Designing an antibody Fv against a bacterial general stress protein

The surface covered by the binder consisted of a short helical stretch, the loop following it, and a neighbouring patch where a strand ran into another loop. It belonged to a bacterial target, the general stress protein FMN-binding split barrel domain-containing protein. All structures and binding effects described here were computed rather than measured.

Target sequence: MRDAEKTVGNMIDKLKTAFIGSIDSEGFPNMKAMLQPRKREGIKTIYLTTNTSSMRVAQYRENNHACIYFCDTRFFRGVMLRGTMEVLTDPASKEMIWQEGDTMYYPEGVTDPDYCVLKFTAISGRFYSNFKSESFAVE

Starting antibody Fv: VH: QVQLQQSGPGLVKPSGTLSLTCAVSGASISKDDILSWVRQSPGRGLEWIGGILRSGITNYSPSLKSRVTMSVDQPKNQFSLHLTSVTAADTAVYYCARRHGRSDYWGQGTLVTVSS VL: DIQLTQSPSSLSVSVGDRVTITCRASQAVGYKGAWYQQKPGKAPKLLLYALSRRQSGVPSRFSGSGSGTDFTLTISSLQPEDFATYYCQHSYGLVFFGGGTKVEIK

Predicted structure:
């Protein structure tokens, strides 16, 4: 892939749904659809929101191995990023990605204990396009 | 002391529009407020109608969303409910509510009767 | 939609009794469960939010427990002012109330 960071970065910015993978206590993969990520730093770090009470948060606290997948059916392509997920509850992280409409779901605002941040750190990825695929490292 | 004072007609004809207003006193409507309407009838219990933020972002009950409009009037420190195409099934006591962080405030309720 | 089934629908009890009211959700609601008290002719009053956290001014005899699928309200020693109807509620995405539990004098 000639420019993974630009291609994958554009997909992250444009696609409205992300899919995250986690490992449950029995060792089985679990998958959940997520809203578009709130922020990224290149394709290395991707920030999402979720409820602190969610099953995903419990799973990542026990096993931080994760993936995130973006699917673009209009151009018949997708990307999987493989890495780790960290659950952040510190004020700075929560302020960083807070959006106005979040109050509807988190009545205590940015300090709501059920609001937390998922920080995904990519190690590698695999890009899929036109019946071909290509692995890449994330530096 | 924050208080919610409801106003609006208590009688509405079938197929008409139910319109209620909730005035907030003792505090300004802020970006951190969730402003809600809830109704209650003897046969149906408590039913959430919807919520609105100061910015105009709304979330409506799926069963009512085709007939519901909510709004915020920041200069008047008020928020409002409009429910169209009413029937006898819409007869209820209507409450406005304000959630501000951990604080929860309710109006005293308005009985609205849908009758010819 | 996540349905709430509240039980029992009514209780006949005496002052000093321990009262337990249960709420079952058709799907998990996380920490988004709450309990309201309502007296005749008055608006509902929030007692507990986030499953178990007491609202300011709510006496310590009111407590909540359980999970996002099965959560309870307990009144450890019923007082005369506690005769009322109690509603569970969740705010997971949307807002729904249980059917209510009327707590009456025996």
């Amino acid at each position: 892939m000639r420019d993974a960071e630009k291609t994958v970065g554009n997909m992250i910015d444009k696609l409205k749904t992300a899919f995250i993978g986690s490992i449950d206590s029995e060792g089985f993969p679990n998958m959940k659809a997520m809203l578009q990520p709130r922020k990224r730093e290149g394709i290395k770090t991707i920030y999402l929101t979720t409820n602190t009470s969610s099953m995903r948060v419990a799973q990542y606290r026990e096993n931080n191995h994760a993936c995130i997948y973006f699917c673009d059916t209009r151009f018949f392509r997708g990307v999987m990023l493989r890495g780790t997920m960290e659950v952040l509850t510190d004020p700075a992280s929560k302020e960083m990605i807070w959006q106005e409409g979040d109050t509807m779901y988190y009545p205590e605002g940015v300090t709501d204990p059920d609001y937390c941040v998922l920080k995904f750190t990519a190690i590698s990825g695999r890009f899929y396009s036109n019946f071909k695929s290509e692995s890449f490292a994330v530096e | 002391q924050v208080q919610l004072q409801q106003s609006g007609p208590g009688l509405v004809k079938p197929s008409g529009t139910l319109s209620l207003t909730c005035a907030v006193s003792g505090a300004s409507i802020s970006k951190d407020d969730i402003l809600s309407w809830v109704r209650q009838s003897p046969g149906r219990g408590l039913e959430w109608i919807g919520g609105i933020l100061r910015s105009g972002i709304t979330n409506y009950s799926p069963s009512l969303k085709s007939r519901v409009t909510m709004s915020v009037d920041q200069p008047k420190n008020q928020f409002s409910l409009h429910l169209t195409s009413v029937t006898a099934a819409d007869t209820a006591v209507y409450y406005c509510a304000r959630r501000h962080g951990r604080s929860d405030y309710w109006g005293q309720g308005t009985l609205v009767t849908v009758s010819s | 939609d996540i349905q709430l089934t509240q039980s029992p629908s009514s209780l006949s009890v005496s002052v000093g009794d321990r009262v337990t009211i249960t709420c079952r959700a058709s799907q998990a609601v996380g920490y988004k469960g709450a309990w309201y008290q309502q007296k005749p002719g008055k608006a509902p009053k929030l007692l507990l939010y986030a499953l178990s956290r007491r609202q300011s001014g709510v006496p310590s005899r009111f407590s909540g427990s359980g999970s996002g699928t099965d959560f309870t309200l307990t009144i450890s020693s019923l007082q005369p002012e506690d005769f009322a109807t109690y509603y569970c509620q969740h705010s997971y995405g949307l807002v729904f109330f249980g059917g209510g539990t009327k707590v009456e004098i025996k």

Residues are numbered sequentially along each chain, without an antibody numbering scheme. At the start, the heavy chain lay over target E100, G101, T103 and M104 in the helical stretch and reached P107 and E108 in the loop. The light chain met target S53, Y105 and D114. Each trial mutated the best design so far, the incumbent, and was compared with it.

In the first trial, light-chain Y31L left the binder with a tighter predicted hold on the target. The tyrosine in CDR-L1 had rested against target S53 and D114. Leucine kept both contacts and added a hydrogen bond from its backbone to S53, perhaps because a smaller side chain let the loop settle differently. This variant became the incumbent.

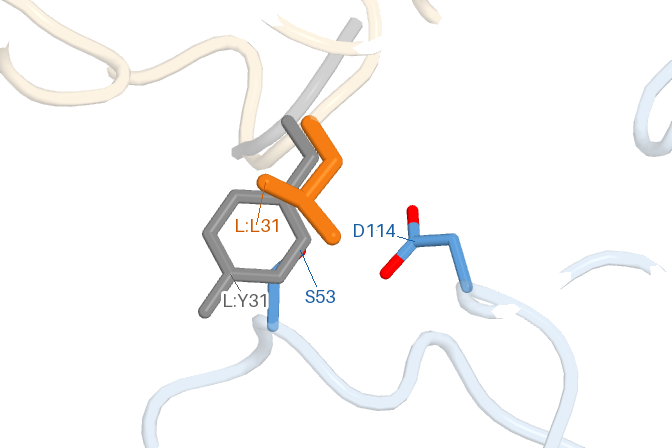
Light-chain Y31L is shown with the old side chain in gray, the new one in orange, and target S53 and D114 in blue. Here and below, any dashes link polar atoms that lie close in one sampled model; the discussion ignores those that don't recur across predictions.

The second trial tested heavy-chain R54Y, and predicted binding was about on par with the incumbent's. Neither arginine nor tyrosine at this CDR-H2 position made a lasting contact with the target, which fitted the lack of effect. The incumbent stayed.

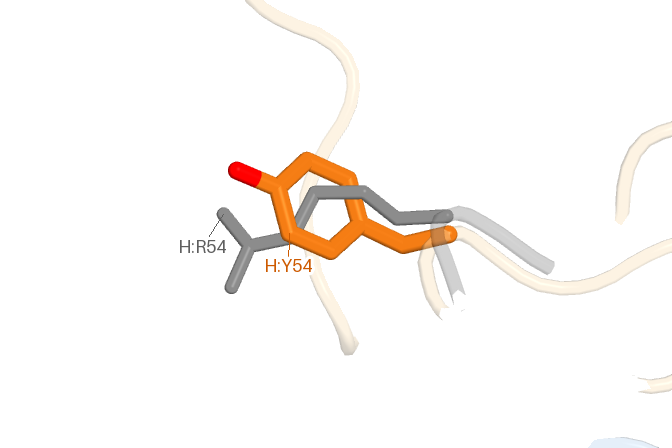
Heavy-chain R54Y is shown, with no target residue near enough to draw.

The light-chain L31H variant lost predicted affinity. Histidine preserved the backbone hydrogen bond and the packing with target S53 but gave up the contact with D114. Of the three residues tried, only leucine combined that bond with packing against both target residues, which may have explained its advantage. Leucine was retained.

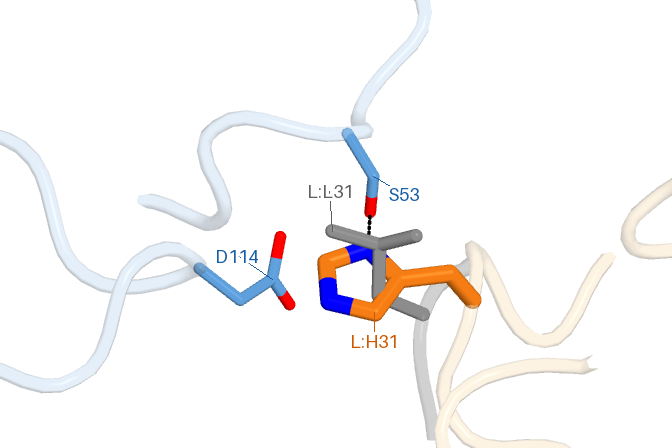
Light-chain L31H is shown with target S53 and D114.

With heavy-chain G101D in place, the target was predicted to be engaged far less well. The glycine, in CDR-H3, had formed a backbone-to-backbone hydrogen bond with target P107, whereas the aspartate variant could not be placed reliably on the target. Glycine allows close approaches and unusual backbone angles, and a charged side chain may have interfered with either. The mutation was dropped.

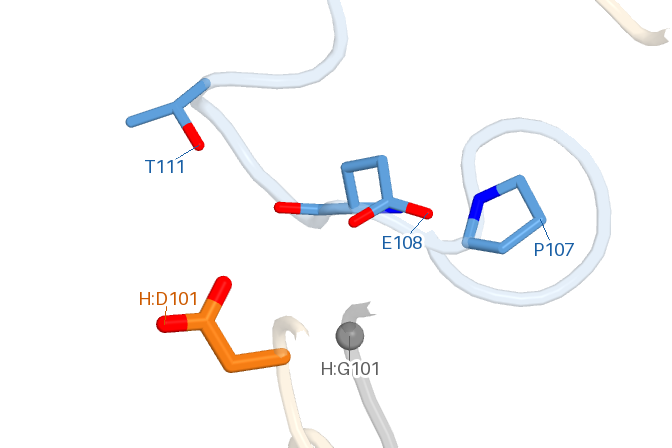
Heavy-chain G101D is shown with target P107, E108 and T111.

As a result of heavy-chain L53I, computed affinity fell sharply. This CDR-H2 leucine had lain against target G101, T103 and M104, and with isoleucine no dependable binding arrangement emerged. The two residues are equal in size, but isoleucine branches nearer the backbone, so the fit against the helix seemed to depend on shape. Leucine stayed.

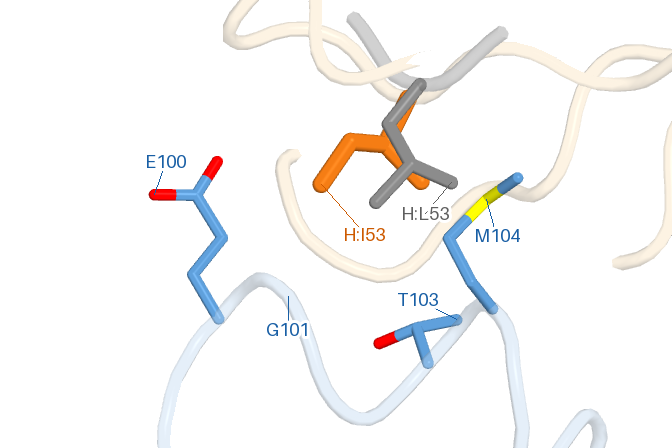
Heavy-chain L53I is shown with target E100, G101, T103 and M104.

Together, heavy-chain D32K, R54Y and S55N rendered the binder more potent in predicted binding. In CDR-H1, the aspartate had grazed target T103, and the lysine grazed both T103 and P107. In CDR-H2, Y54 packed against target E100 and hydrogen-bonded to it, where arginine had made no steady contact, while N55 touched E100 more lightly than serine had.

A tyrosine hydroxyl is a good partner for a carboxylate, but R54Y alone had made no clear difference, so no single mutation could be credited. All three were carried into the new incumbent.

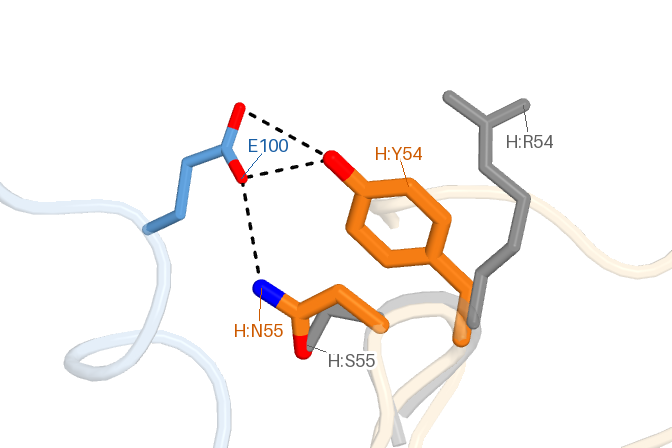
Heavy-chain S55N and R54Y are shown with target E100.

Heavy-chain R102D was predicted to leave the binder holding the target far less tightly. The CDR-H3 arginine had packed against target E108 and formed a salt bridge with it. Aspartate scarcely reached E108, and exchanging an attractive charge for a repulsive one was the likely cost. Light-chain L31 also lost its hydrogen bond to target S53. New contacts from light-chain Y49 to target E108 and from light-chain R53 to target P113 did not compensate, and the arginine was kept.

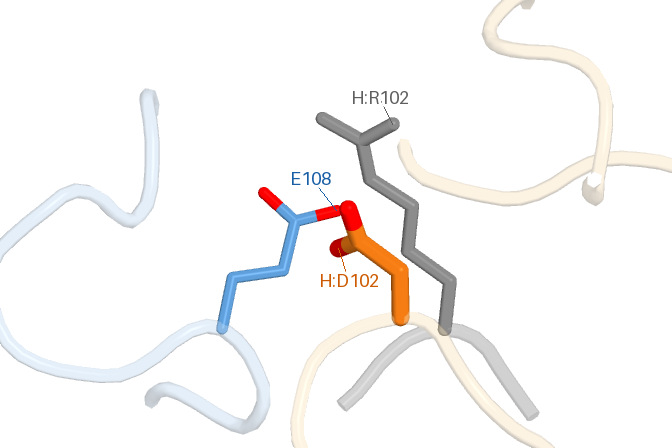
Heavy-chain R102D is shown with target E108.

The next trial tested heavy-chain I34S, and modelled binding was far looser than the incumbent's. The CDR-H1 isoleucine had spanned target T103, M104 and P107, and the serine variant had no trustworthy position on the target. A small polar side chain presumably could not cover the nonpolar surfaces of methionine and proline. The incumbent was unchanged.

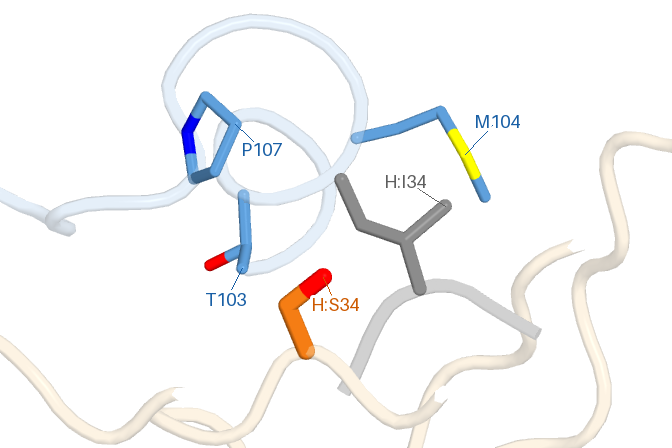
Heavy-chain I34S is shown with target T103, M104 and P107.

The variant combining heavy-chain L53I and N59Y with light-chain L31I lost a great deal of predicted affinity. Beforehand, heavy-chain L53 had contacted target G101, T103 and M104, heavy-chain N59 had also met M104, and light-chain L31 had met target S53 and D114. The new complex was too uncertain for contacts to be read. L53I had been very damaging alone and could have sufficed here, so the trial said little about the other two mutations. None was kept.

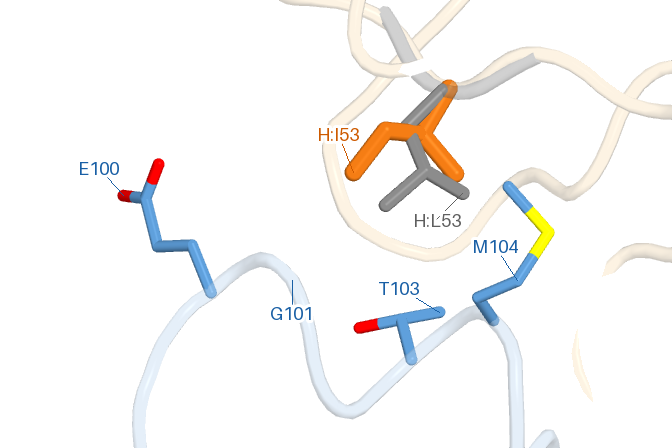
Heavy-chain L53I is shown with target E100, G101, T103 and M104, with the variant laid onto the earlier design's pose.

With heavy-chain L53N in place, computed engagement of the target was far worse. Leucine's packing against target G101, T103 and M104 again gave way to an unreliable model. Asparagine branches at the same point as leucine but is polar. Taken with the isoleucine result, this suggested that the site needed both leucine's shape and its hydrophobicity. The mutation was discarded.

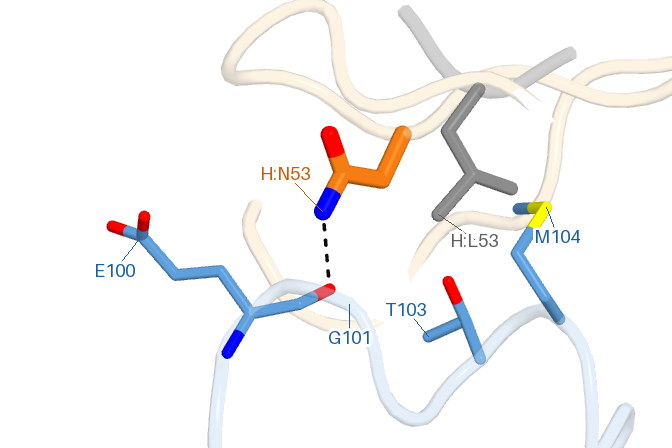
Heavy-chain L53N is shown with target E100, G101, T103 and M104.

As a result of light-chain S91A, predicted affinity increased. Neither serine nor alanine at this CDR-L3 position touched the target consistently, but the adjacent light-chain Y92 gained a hydrogen bond to target N51 and packing against N51 and Y105. Meanwhile, light-chain L31 lost its backbone hydrogen bond to target S53. Removing the hydroxyl may have acted indirectly, by changing how the loop sat. This variant became the incumbent.

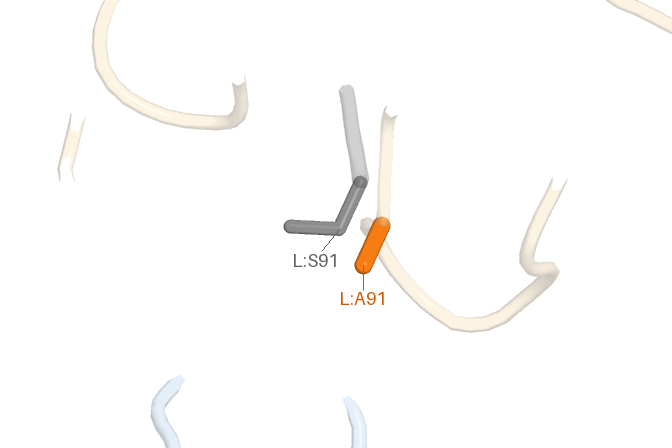
Light-chain S91A is shown, with no target residue near enough to draw.

Heavy-chain N55G rendered the binder far less potent in modelled binding. The asparagine had only brushed target E100, so its contacts did not explain the loss, and the glycine variant could not be positioned with confidence. Since both serine and asparagine had been accommodated here, glycine may have made CDR-H2 too flexible. Asparagine remained.

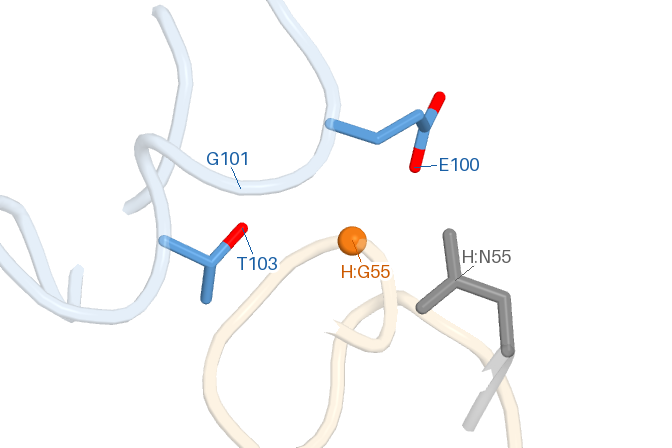
Heavy-chain N55G is shown with target E100, G101 and T103, with the variant laid onto the earlier design's pose.

Heavy-chain G51W left the binder with a much weaker predicted hold on the target. The CDR-H2 glycine had hardly reached target M104. Tryptophan packed against that methionine, but heavy-chain I34 lost its own contact with it. The bulky ring probably disturbed an arrangement that already fitted well, and it was not kept.

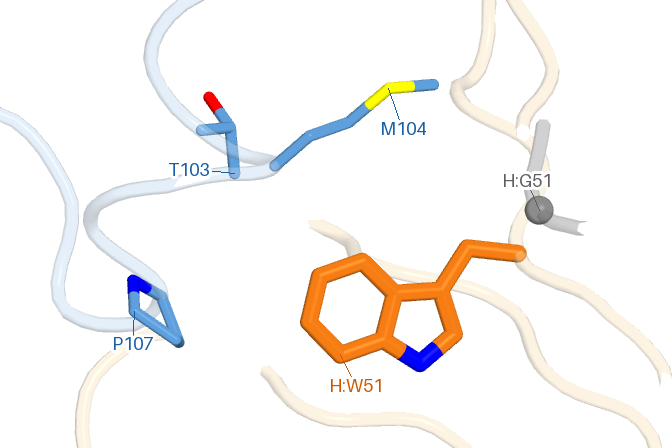
Heavy-chain G51W is shown with target T103, M104 and P107.

When heavy-chain N59Y was tested alone, predicted binding was far looser than the incumbent's. The CDR-H2 asparagine had rested on target M104. Tyrosine kept that contact and added packing and a hydrogen bond with target Y105, while light-chain R53 gained a salt bridge to target E108. These gains did not explain the result, a reminder that extra contacts need not make a better design. The incumbent stayed.

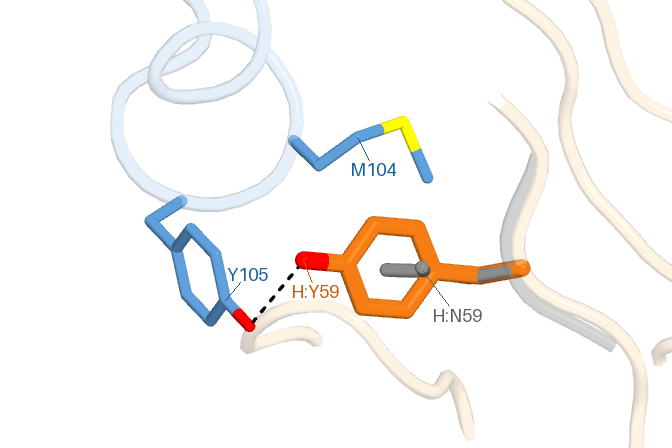
Heavy-chain N59Y is shown with target M104 and Y105.

The light-chain Y92N variant kept about the same computed affinity. Tyrosine had hydrogen-bonded to target N51 and packed against N51 and Y105, whereas asparagine only skimmed them. Light-chain G93 lost its backbone hydrogen bond with target M104, but light-chain L31 regained its bond to target S53, possibly offsetting the losses. The mutation was not adopted.

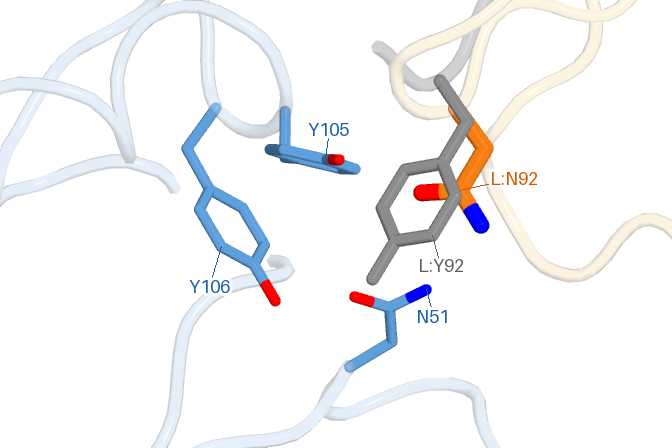
Light-chain Y92N is shown with target N51, Y105 and Y106.

With light-chain Y92D in place, the target was predicted to be engaged about as well as by the incumbent. Aspartate retained the hydrogen bond to target N51 without the ring's packing. Again the bond from light-chain G93 to target M104 was lost and that from light-chain L31 to target S53 returned. The aromatic ring therefore seemed dispensable, though replacing it brought no gain and tyrosine stayed.

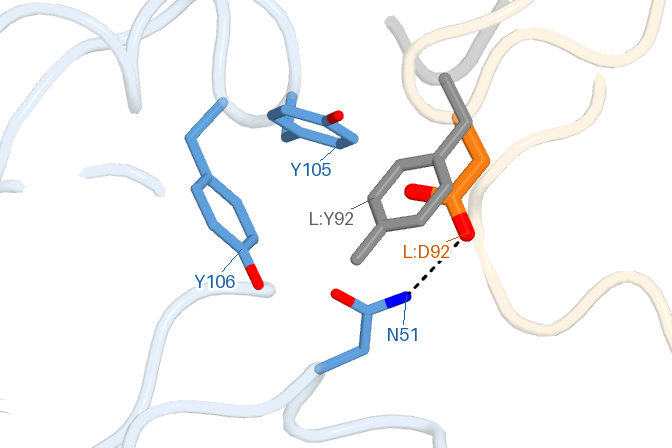
Light-chain Y92D is shown with target N51, Y105 and Y106.

The best design overall was the incumbent established by light-chain S91A. It carried heavy-chain D32K, R54Y and S55N together with light-chain Y31L and S91A. It was predicted to bind far better than the starting design, and its interface was modelled with confidence.

Final design: VH: QVQLQQSGPGLVKPSGTLSLTCAVSGASISKKDILSWVRQSPGRGLEWIGGILYNGITNYSPSLKSRVTMSVDQPKNQFSLHLTSVTAADTAVYYCARRHGRSDYWGQGTLVTVSS VL: DIQLTQSPSSLSVSVGDRVTITCRASQAVGLKGAWYQQKPGKAPKLLLYALSRRQSGVPSRFSGSGSGTDFTLTISSLQPEDFATYYCQHAYGLVFFGGGTKVEIK

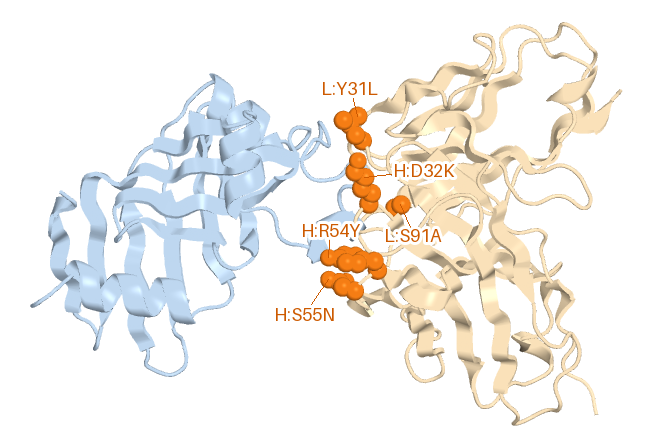
The whole final complex is shown with the target in pale blue, the binder in pale orange, and the side chains that differ from the start as orange spheres.

The predictions favored a closely fitted, largely hydrophobic centre around target T103 and M104, with isoleucine at heavy-chain 34 and leucine at 53, supported by glycine at 51 and asparagine at 59. Along the target loop, they favored glycine at heavy-chain 101 beside P107 and a positively charged arginine at heavy-chain 102 opposite E108. Heavy-chain R99 against target P107 and light-chain K32 paired with target D114 persisted from start to finish, but were never tested.

Around that centre, the predictions favored leucine at light-chain 31, alanine at light-chain 91, and heavy-chain K32, Y54 and N55 as a set, with the tyrosine bonded to target E100. Light-chain 92 accepted tyrosine, asparagine or aspartate. The changes they most strongly disfavored all lay in the heavy chain: aspartate at 101 or 102, a small polar residue at 34, altered branching or polarity at 53, bulky aromatics at 51 or 59, and glycine at 55.